# Antibody mutations at a ParE-like toxin interface

A helical glutamate, its charge set beside a patch of leucines, marks the binding site on the ParE-like toxin domain-containing protein of Acidithiobacillus caldus. The binder is an antibody Fv, numbered sequentially along each chain. All structures and outcomes come from computational prediction of the interface, not from measurement.

Target: MCILPHAALRKKAENALLGIIRDGQPYTAFSGKRMGYDRRIISVPIGRGWRLLLKEREDKSKVVLSLLSHESYNRARPR

Starting Fv and first incumbent: VH: EVQLVESGGGLVQPGGSLRLSCAASGFPPNLSVVHWVRQAPGKGLEWVAATSPIFRFTTYADSVKGRFTISADTSKNTAYLQMNSLRAEDTAVYYCARGEGFFSLLIDYWGQGTLVTVSS VL: DIQMTQSPSSLSASVGDRVTITCRASQSIDDYLAWYQQKPGKAPKLLIYSASTLQSGVPSRFSGSRSGTDFTLTISSLQPEDFATYYCQQYDDSVTFGQGTKVEIK

Predicted structure:
Amino acid sequence: MCILPHAALRKKAENALLGIIRDGQPYTAFSGKRMGYDRRIISVPIGRGWRLLLKEREDKSKVVLSLLSHESYNRARPR
Amino acid sequence: EVQLVESGGGLVQPGGSLRLSCAASGFPPNLSVVHWVRQAPGKGLEWVAATSPIFRFTTYADSVKGRFTISADTSKNTAYLQMNSLRAEDTAVYYCARGEGFFSLLIDYWGQGTLVTVSS
Amino acid sequence: DIQMTQSPSSLSASVGDRVTITCRASQSIDDYLAWYQQKPGKAPKLLIYSASTLQSGVPSRFSGSRSGTDFTLTISSLQPEDFATYYCQQYDDSVTFGQGTKVEIK
């Protein structure tokens, strides 16, 4: 099973990742938000059921942390 | 130039194990989905497994689940296929292949393959 | 899993012939279908992706089309280097290949 079902959803994830990391677009252009529990972590919604998590390093570059289903994302957040 | 070079194939007895390697060059390997696809002698193509090194997801064909493990070491630009509990029907040429981009399952480049023979 | 039914399994043709190969998907895969060419002892080579988009460096005599879940690869005028086995591949939900079509010289 692929981590993202359907090619269209994978295309959305690709566009967000390339836009933010390669092209330097602001993560807010993809409805991304910083996490309250760790402001270095940026969560970008991918469709209705997935979140792309990025981590901002000290040099302001962003790296991929994980890609989680909505269920896995809710379990991974601190309470 | 994009290159994928498989190695580690050979003759192994049923129930045995073998680890295949795929050395990648000419592209950042953490930026692509990596596939293993096999082809039994005289037969068609069969997808085996894929991994995204960045997202550390893995996915497998039902025929190999529980027996095969795909992995990648981005510091060495190398992907691996660990094959355990091998059966005669696993006999095939194994291709390493590159998916386009980070998430696409479109295969745009193939290695030349390495032969695995599972026989008594 | 999505099954890809490819036909014919083989055909014989002469240089200059128009050749048509079909694949049918067991469910909708939109345009997420690729065509590959494989010669004996060699790895497959991507010809067409997104059902109808020609890969860079592939001759224009190759074309692809879609009608619903039916997909067609056409070679408008067969050349000597086109004698090979052709595979379709869906990449919408996982990866599934068709069984292949061997195109042989008559």

## 1. Light-chain D92A

The D92A design is predicted to bind worse than the start. Light-chain Asp92 hydrogen-bonds to the backbone of target Ala7 through its side chain, which alanine cannot do. That may explain the loss, although the mutant has no reliable pose.

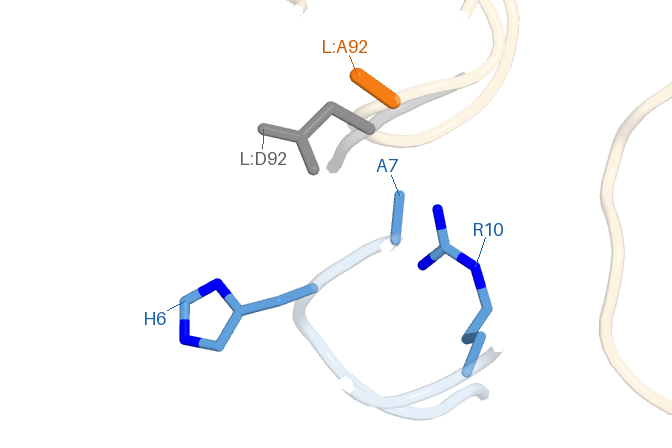
Light-chain D92A, with the old side chain gray, the new one orange, and target His6, Ala7 and Arg10 blue. Dashes in these pictures mark polar contacts in a single prediction; the text follows the consensus of the predictions, so the two can differ.

## 2. Heavy-chain I54K

The predicted binding call for I54K is a loss. Heavy-chain Ile54 rests against target Val64, a nonpolar neighbor that probably suits a charged lysine poorly. The mutant cannot be placed with confidence.

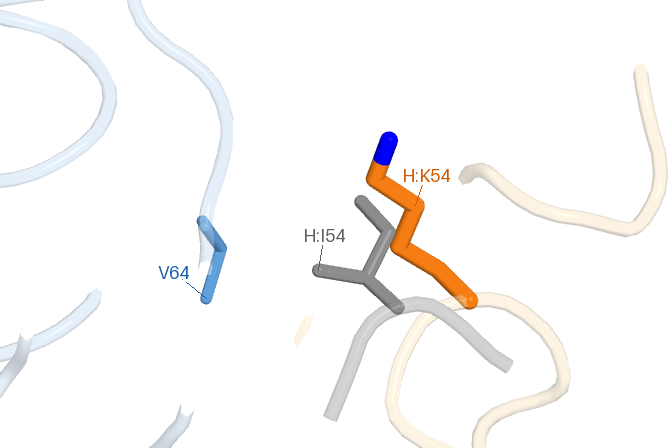
Heavy-chain I54K beside target Val64.

## 3. Heavy-chain F102Y + light-chain D93Y

This pair boosts predicted binding and becomes the incumbent. Light-chain Asp93 only grazes target Arg10, whereas tyrosine packs against target His6, plausibly adding buried surface. Heavy-chain Tyr102 keeps the backbone hydrogen bond to target Glu14 and the contacts with Leu17 and Leu18, but stops packing against Glu14. Neither mutation is isolated.

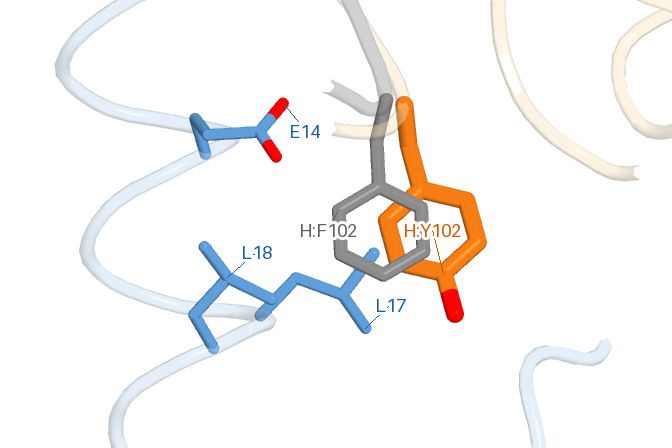
Heavy-chain F102Y with target Glu14, Leu17 and Leu18.

## 4. Heavy-chain S52Y + Y102F + light-chain S94Y

With these mutations, modelled binding appears diminished. Neither serine has a steady target contact, while heavy-chain Tyr102 lies against the target helix. No dependable pose emerges, so contacts do not explain the loss.

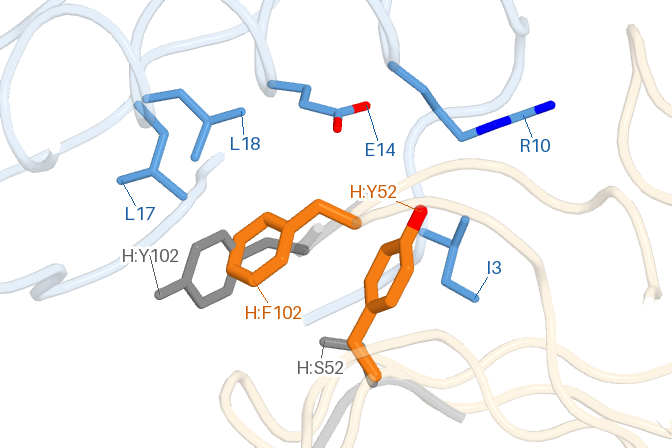
Heavy-chain Y102F + S52Y with target Ile3, Arg10, Glu14, Leu17 and Leu18.

## 5. Heavy-chain L31Y + light-chain D92E + S94Y

According to the prediction, this design binds better than the incumbent, which it replaces. Two previously idle positions engage. Heavy-chain Tyr31 hydrogen-bonds to target Glu14 and touches Leu18, while light-chain Tyr94 covers target Ile3 and Pro5 and pairs backbones with Pro5.

Light-chain Glu92 keeps its backbone bonds to target Ala7 and Arg10, but its longer side chain bonds to His6 instead of Ala7. Any of the three mutations may contribute.

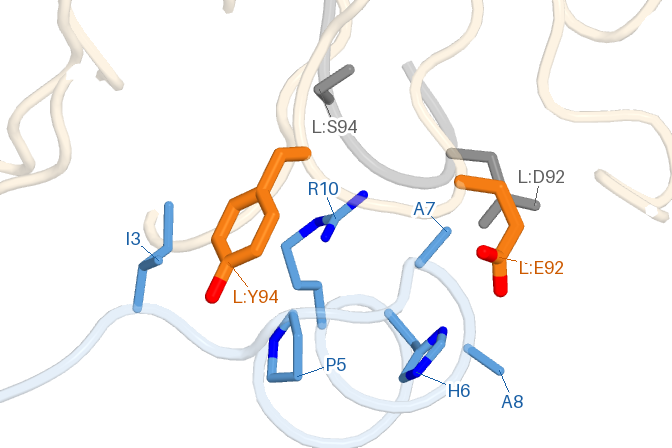
Light-chain D92E + S94Y with target Ile3, Pro5, His6, Ala7 and Arg10.

## 6. Heavy-chain F55L + light-chain Y32L

This design is predicted to bind far worse. In the incumbent, heavy-chain Phe55 contacts target Met1, Leu17 and Val64, and light-chain Tyr32 contacts target Ala7. Leucines may fill these spaces less well than rings, but the new pose is uncertain.

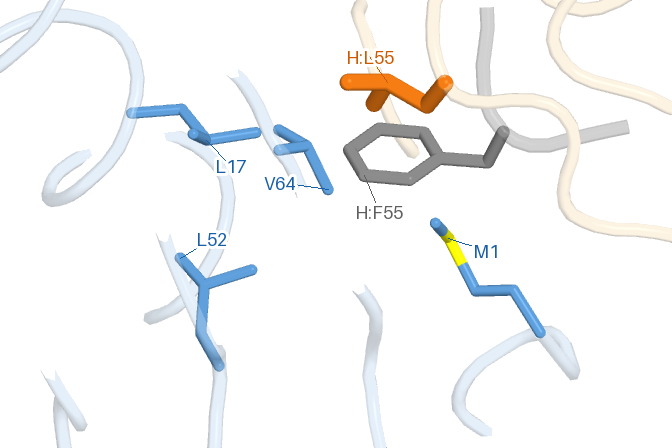
Heavy-chain F55L with target Met1, Leu17, Leu52 and Val64.

## 7. Heavy-chain F55Y + Y102R + F103L

The computed call for this combination is a loss. Heavy-chain Phe103 spans target Leu4, Arg10, Ala13, Glu14 and Leu17. Leucine packs against only Ala13 and Glu14, and its backbone bond shifts from Glu14 to Arg10. Heavy-chain Arg102 loses target Leu17, and heavy-chain Tyr55 loses target Met1. Thinner hydrophobic coverage is a likely cause.

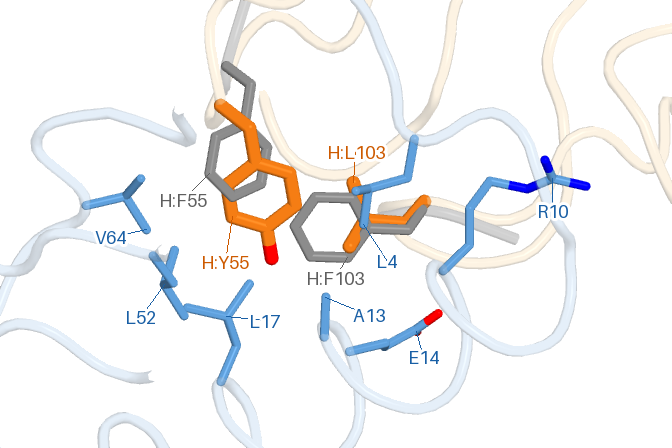
Heavy-chain F103L + F55Y with target Leu4, Arg10, Ala13, Glu14, Leu17 and Val64.

## 8. Heavy-chain T58Y + L105Q + light-chain Y32I

These mutations reduce predicted binding. Heavy-chain Gln105 gains a hydrogen bond to target Arg10 but gives up leucine's contact with Ile3. Heavy-chain Tyr58 loses a marginal touch on target Met1, while light-chain Ile32 still meets target Ala7. Backbone bonds from heavy-chain Phe103 to target Glu14 and from light-chain Glu92 to target Arg10 also disappear, perhaps outweighing the new bond.

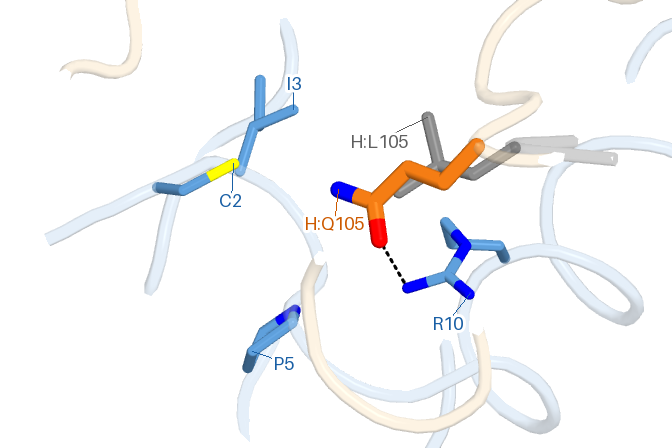
Heavy-chain L105Q with target Cys2, Ile3, Pro5 and Arg10.

## 9. Heavy-chain F57N + Y102F + D108L

With these mutations, modelled binding appears greatly enhanced, and all three carry forward. Heavy-chain Asn57 retains phenylalanine's packing against target Met1, Cys2 and Ile3, and its amide adds a hydrogen bond to the Cys2 backbone. Heavy-chain Phe102 keeps tyrosine's contacts, and position 108 has no steady target contact with either side chain. The new bond is the most visible gain, though this design does not isolate it.

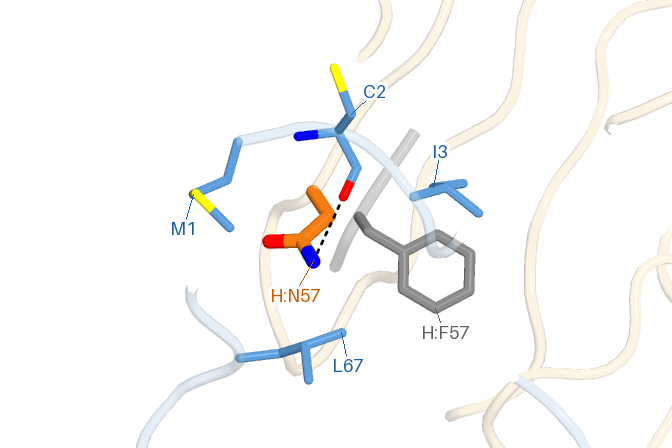
Heavy-chain F57N with target Met1, Cys2, Ile3 and Leu67.

## 10. Heavy-chain N57F

According to the prediction, N57F binds worse than the incumbent. Phenylalanine touches the same three target residues but cannot bond to the Cys2 backbone. This single reversion supports a contribution from heavy-chain Asn57, probably through that bond.

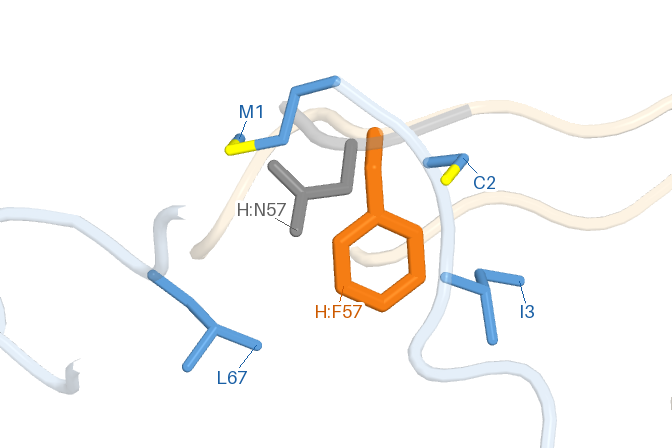
Heavy-chain N57F with target Met1, Cys2, Ile3 and Leu67.

## 11. Heavy-chain I54H + F103L + L105W

This design is expected to bind far worse. It alters three heavy-chain contacts: Ile54 with target Val64, Phe103 with the target helix, and Leu105 with target Ile3 and Arg10. Changed size and polarity may spoil the fit, but without a trustworthy pose the cause stays open.

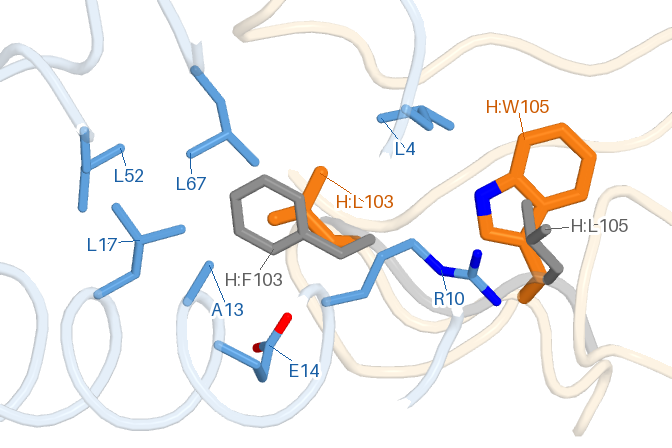
Heavy-chain F103L + L105W with target Leu4, Arg10, Ala13, Glu14 and Leu17.

## 12. Light-chain E92D + Y93D + Y94G

The predicted call here is a large loss. Light-chain Asp92 trades the bond to target His6 for one to Ala7. Light-chain Asp93 gives up packing against target Pro5 and His6, and light-chain Gly94 loses its hold on target Ile3 and Pro5. Heavy-chain contacts with target Met1 and Ile3 also recede, suggesting a looser grip on the whole N-terminal loop.

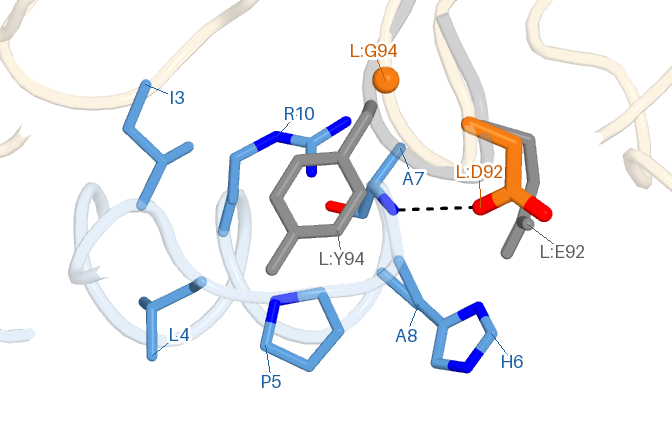
Light-chain E92D + Y94G with target Ile3, Pro5, His6, Ala7 and Arg10.

## 13. Heavy-chain A50S + F55R + light-chain Y94V

This combination sharply reduces predicted binding and leaves the pose unresolved. In the incumbent, heavy-chain Phe55 sits among target Leu52, Val64, Ser66 and Leu67, a mostly nonpolar surface presumably ill-suited to arginine. Light-chain Tyr94 packs against target Ile3 and bonds to its backbone, using a hydroxyl that valine lacks. Heavy-chain Ala50 only brushes that residue. The effects cannot be separated.

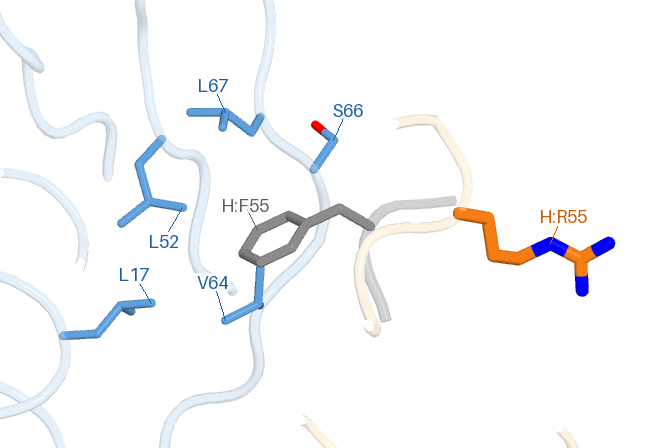
Heavy-chain F55R with target Leu17, Leu52, Val64, Ser66 and Leu67.

## 14. Light-chain E92Y

With E92Y, computed binding appears diminished. Tyrosine keeps the backbone pairing with target Ala7 but loses the hydrogen bonds to His6 and Arg10. Together with D92A, this suggests a preference for an acidic side chain.

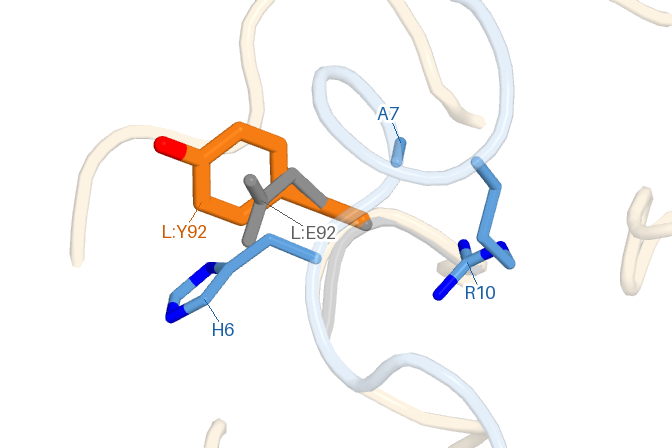
Light-chain E92Y with target His6, Ala7 and Arg10.

## 15. Heavy-chain S52Y

According to the prediction, S52Y binds better than the incumbent and is kept. Serine scarcely reaches target Ile3, whereas tyrosine packs against Ile3 and Leu67 and bonds to the Leu4 backbone, apparently filling a gap. Heavy-chain Asn57 gains a bond to the backbone of target Leu67, although light-chain Tyr94 loses its bond to target Ile3.

All three mutations of design 4 are now present, so a predicted loss for a combination need not rule out its members in another background.

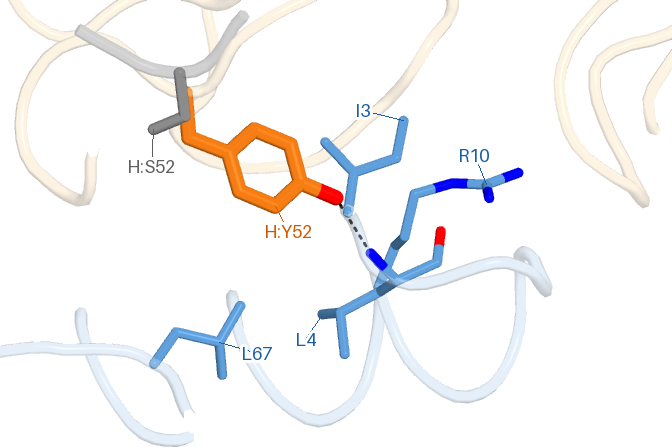
Heavy-chain S52Y with target Ile3, Leu4, Arg10 and Leu67.

## What the predictions favor

Design 15 is the best overall, with predicted binding far better than the start. It carries heavy-chain L31Y + S52Y + F57N + D108L and light-chain D92E + D93Y + S94Y.

Final Fv: VH: EVQLVESGGGLVQPGGSLRLSCAASGFPPNYSVVHWVRQAPGKGLEWVAATYPIFRNTTYADSVKGRFTISADTSKNTAYLQMNSLRAEDTAVYYCARGEGFFSLLILYWGQGTLVTVSS VL: DIQMTQSPSSLSASVGDRVTITCRASQSIDDYLAWYQQKPGKAPKLLIYSASTLQSGVPSRFSGSRSGTDFTLTISSLQPEDFATYYCQQYEYYVTFGQGTKVEIK

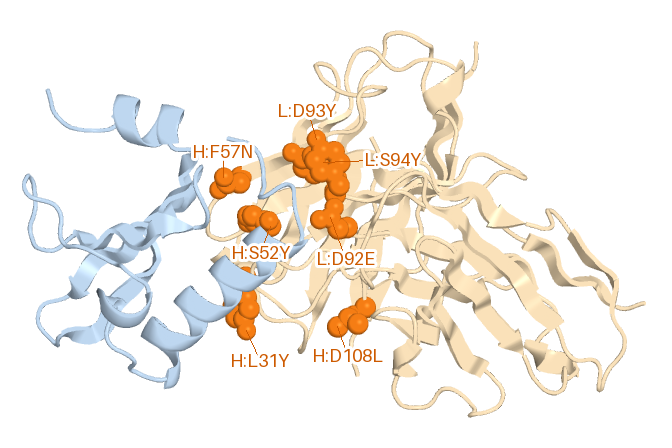
The final complex, with the target pale blue, the binder pale orange and side chains that differ from the start as orange spheres.

The predictions favor hydrophobic heavy-chain residues over the target's helix and strands. Phe102 and Phe103 cover the helix around target Leu17 while their backbones bond to target Glu14. Heavy-chain Ile54 and Phe55 meet the strand surface at target Val64, and heavy-chain Leu105 bridges target Ile3 and Arg10.

Along the target's N-terminal loop, they favor packing combined with hydrogen bonds: heavy-chain Tyr52 and Asn57 for exposed backbone, an acidic residue at light-chain 92, and tyrosines at light-chain 93 and 94. They disfavor designs that place positive charge on the nonpolar patch, shrink the aromatic contacts, or remove the hydrogen-bonding groups at heavy-chain 57 and light-chain 92.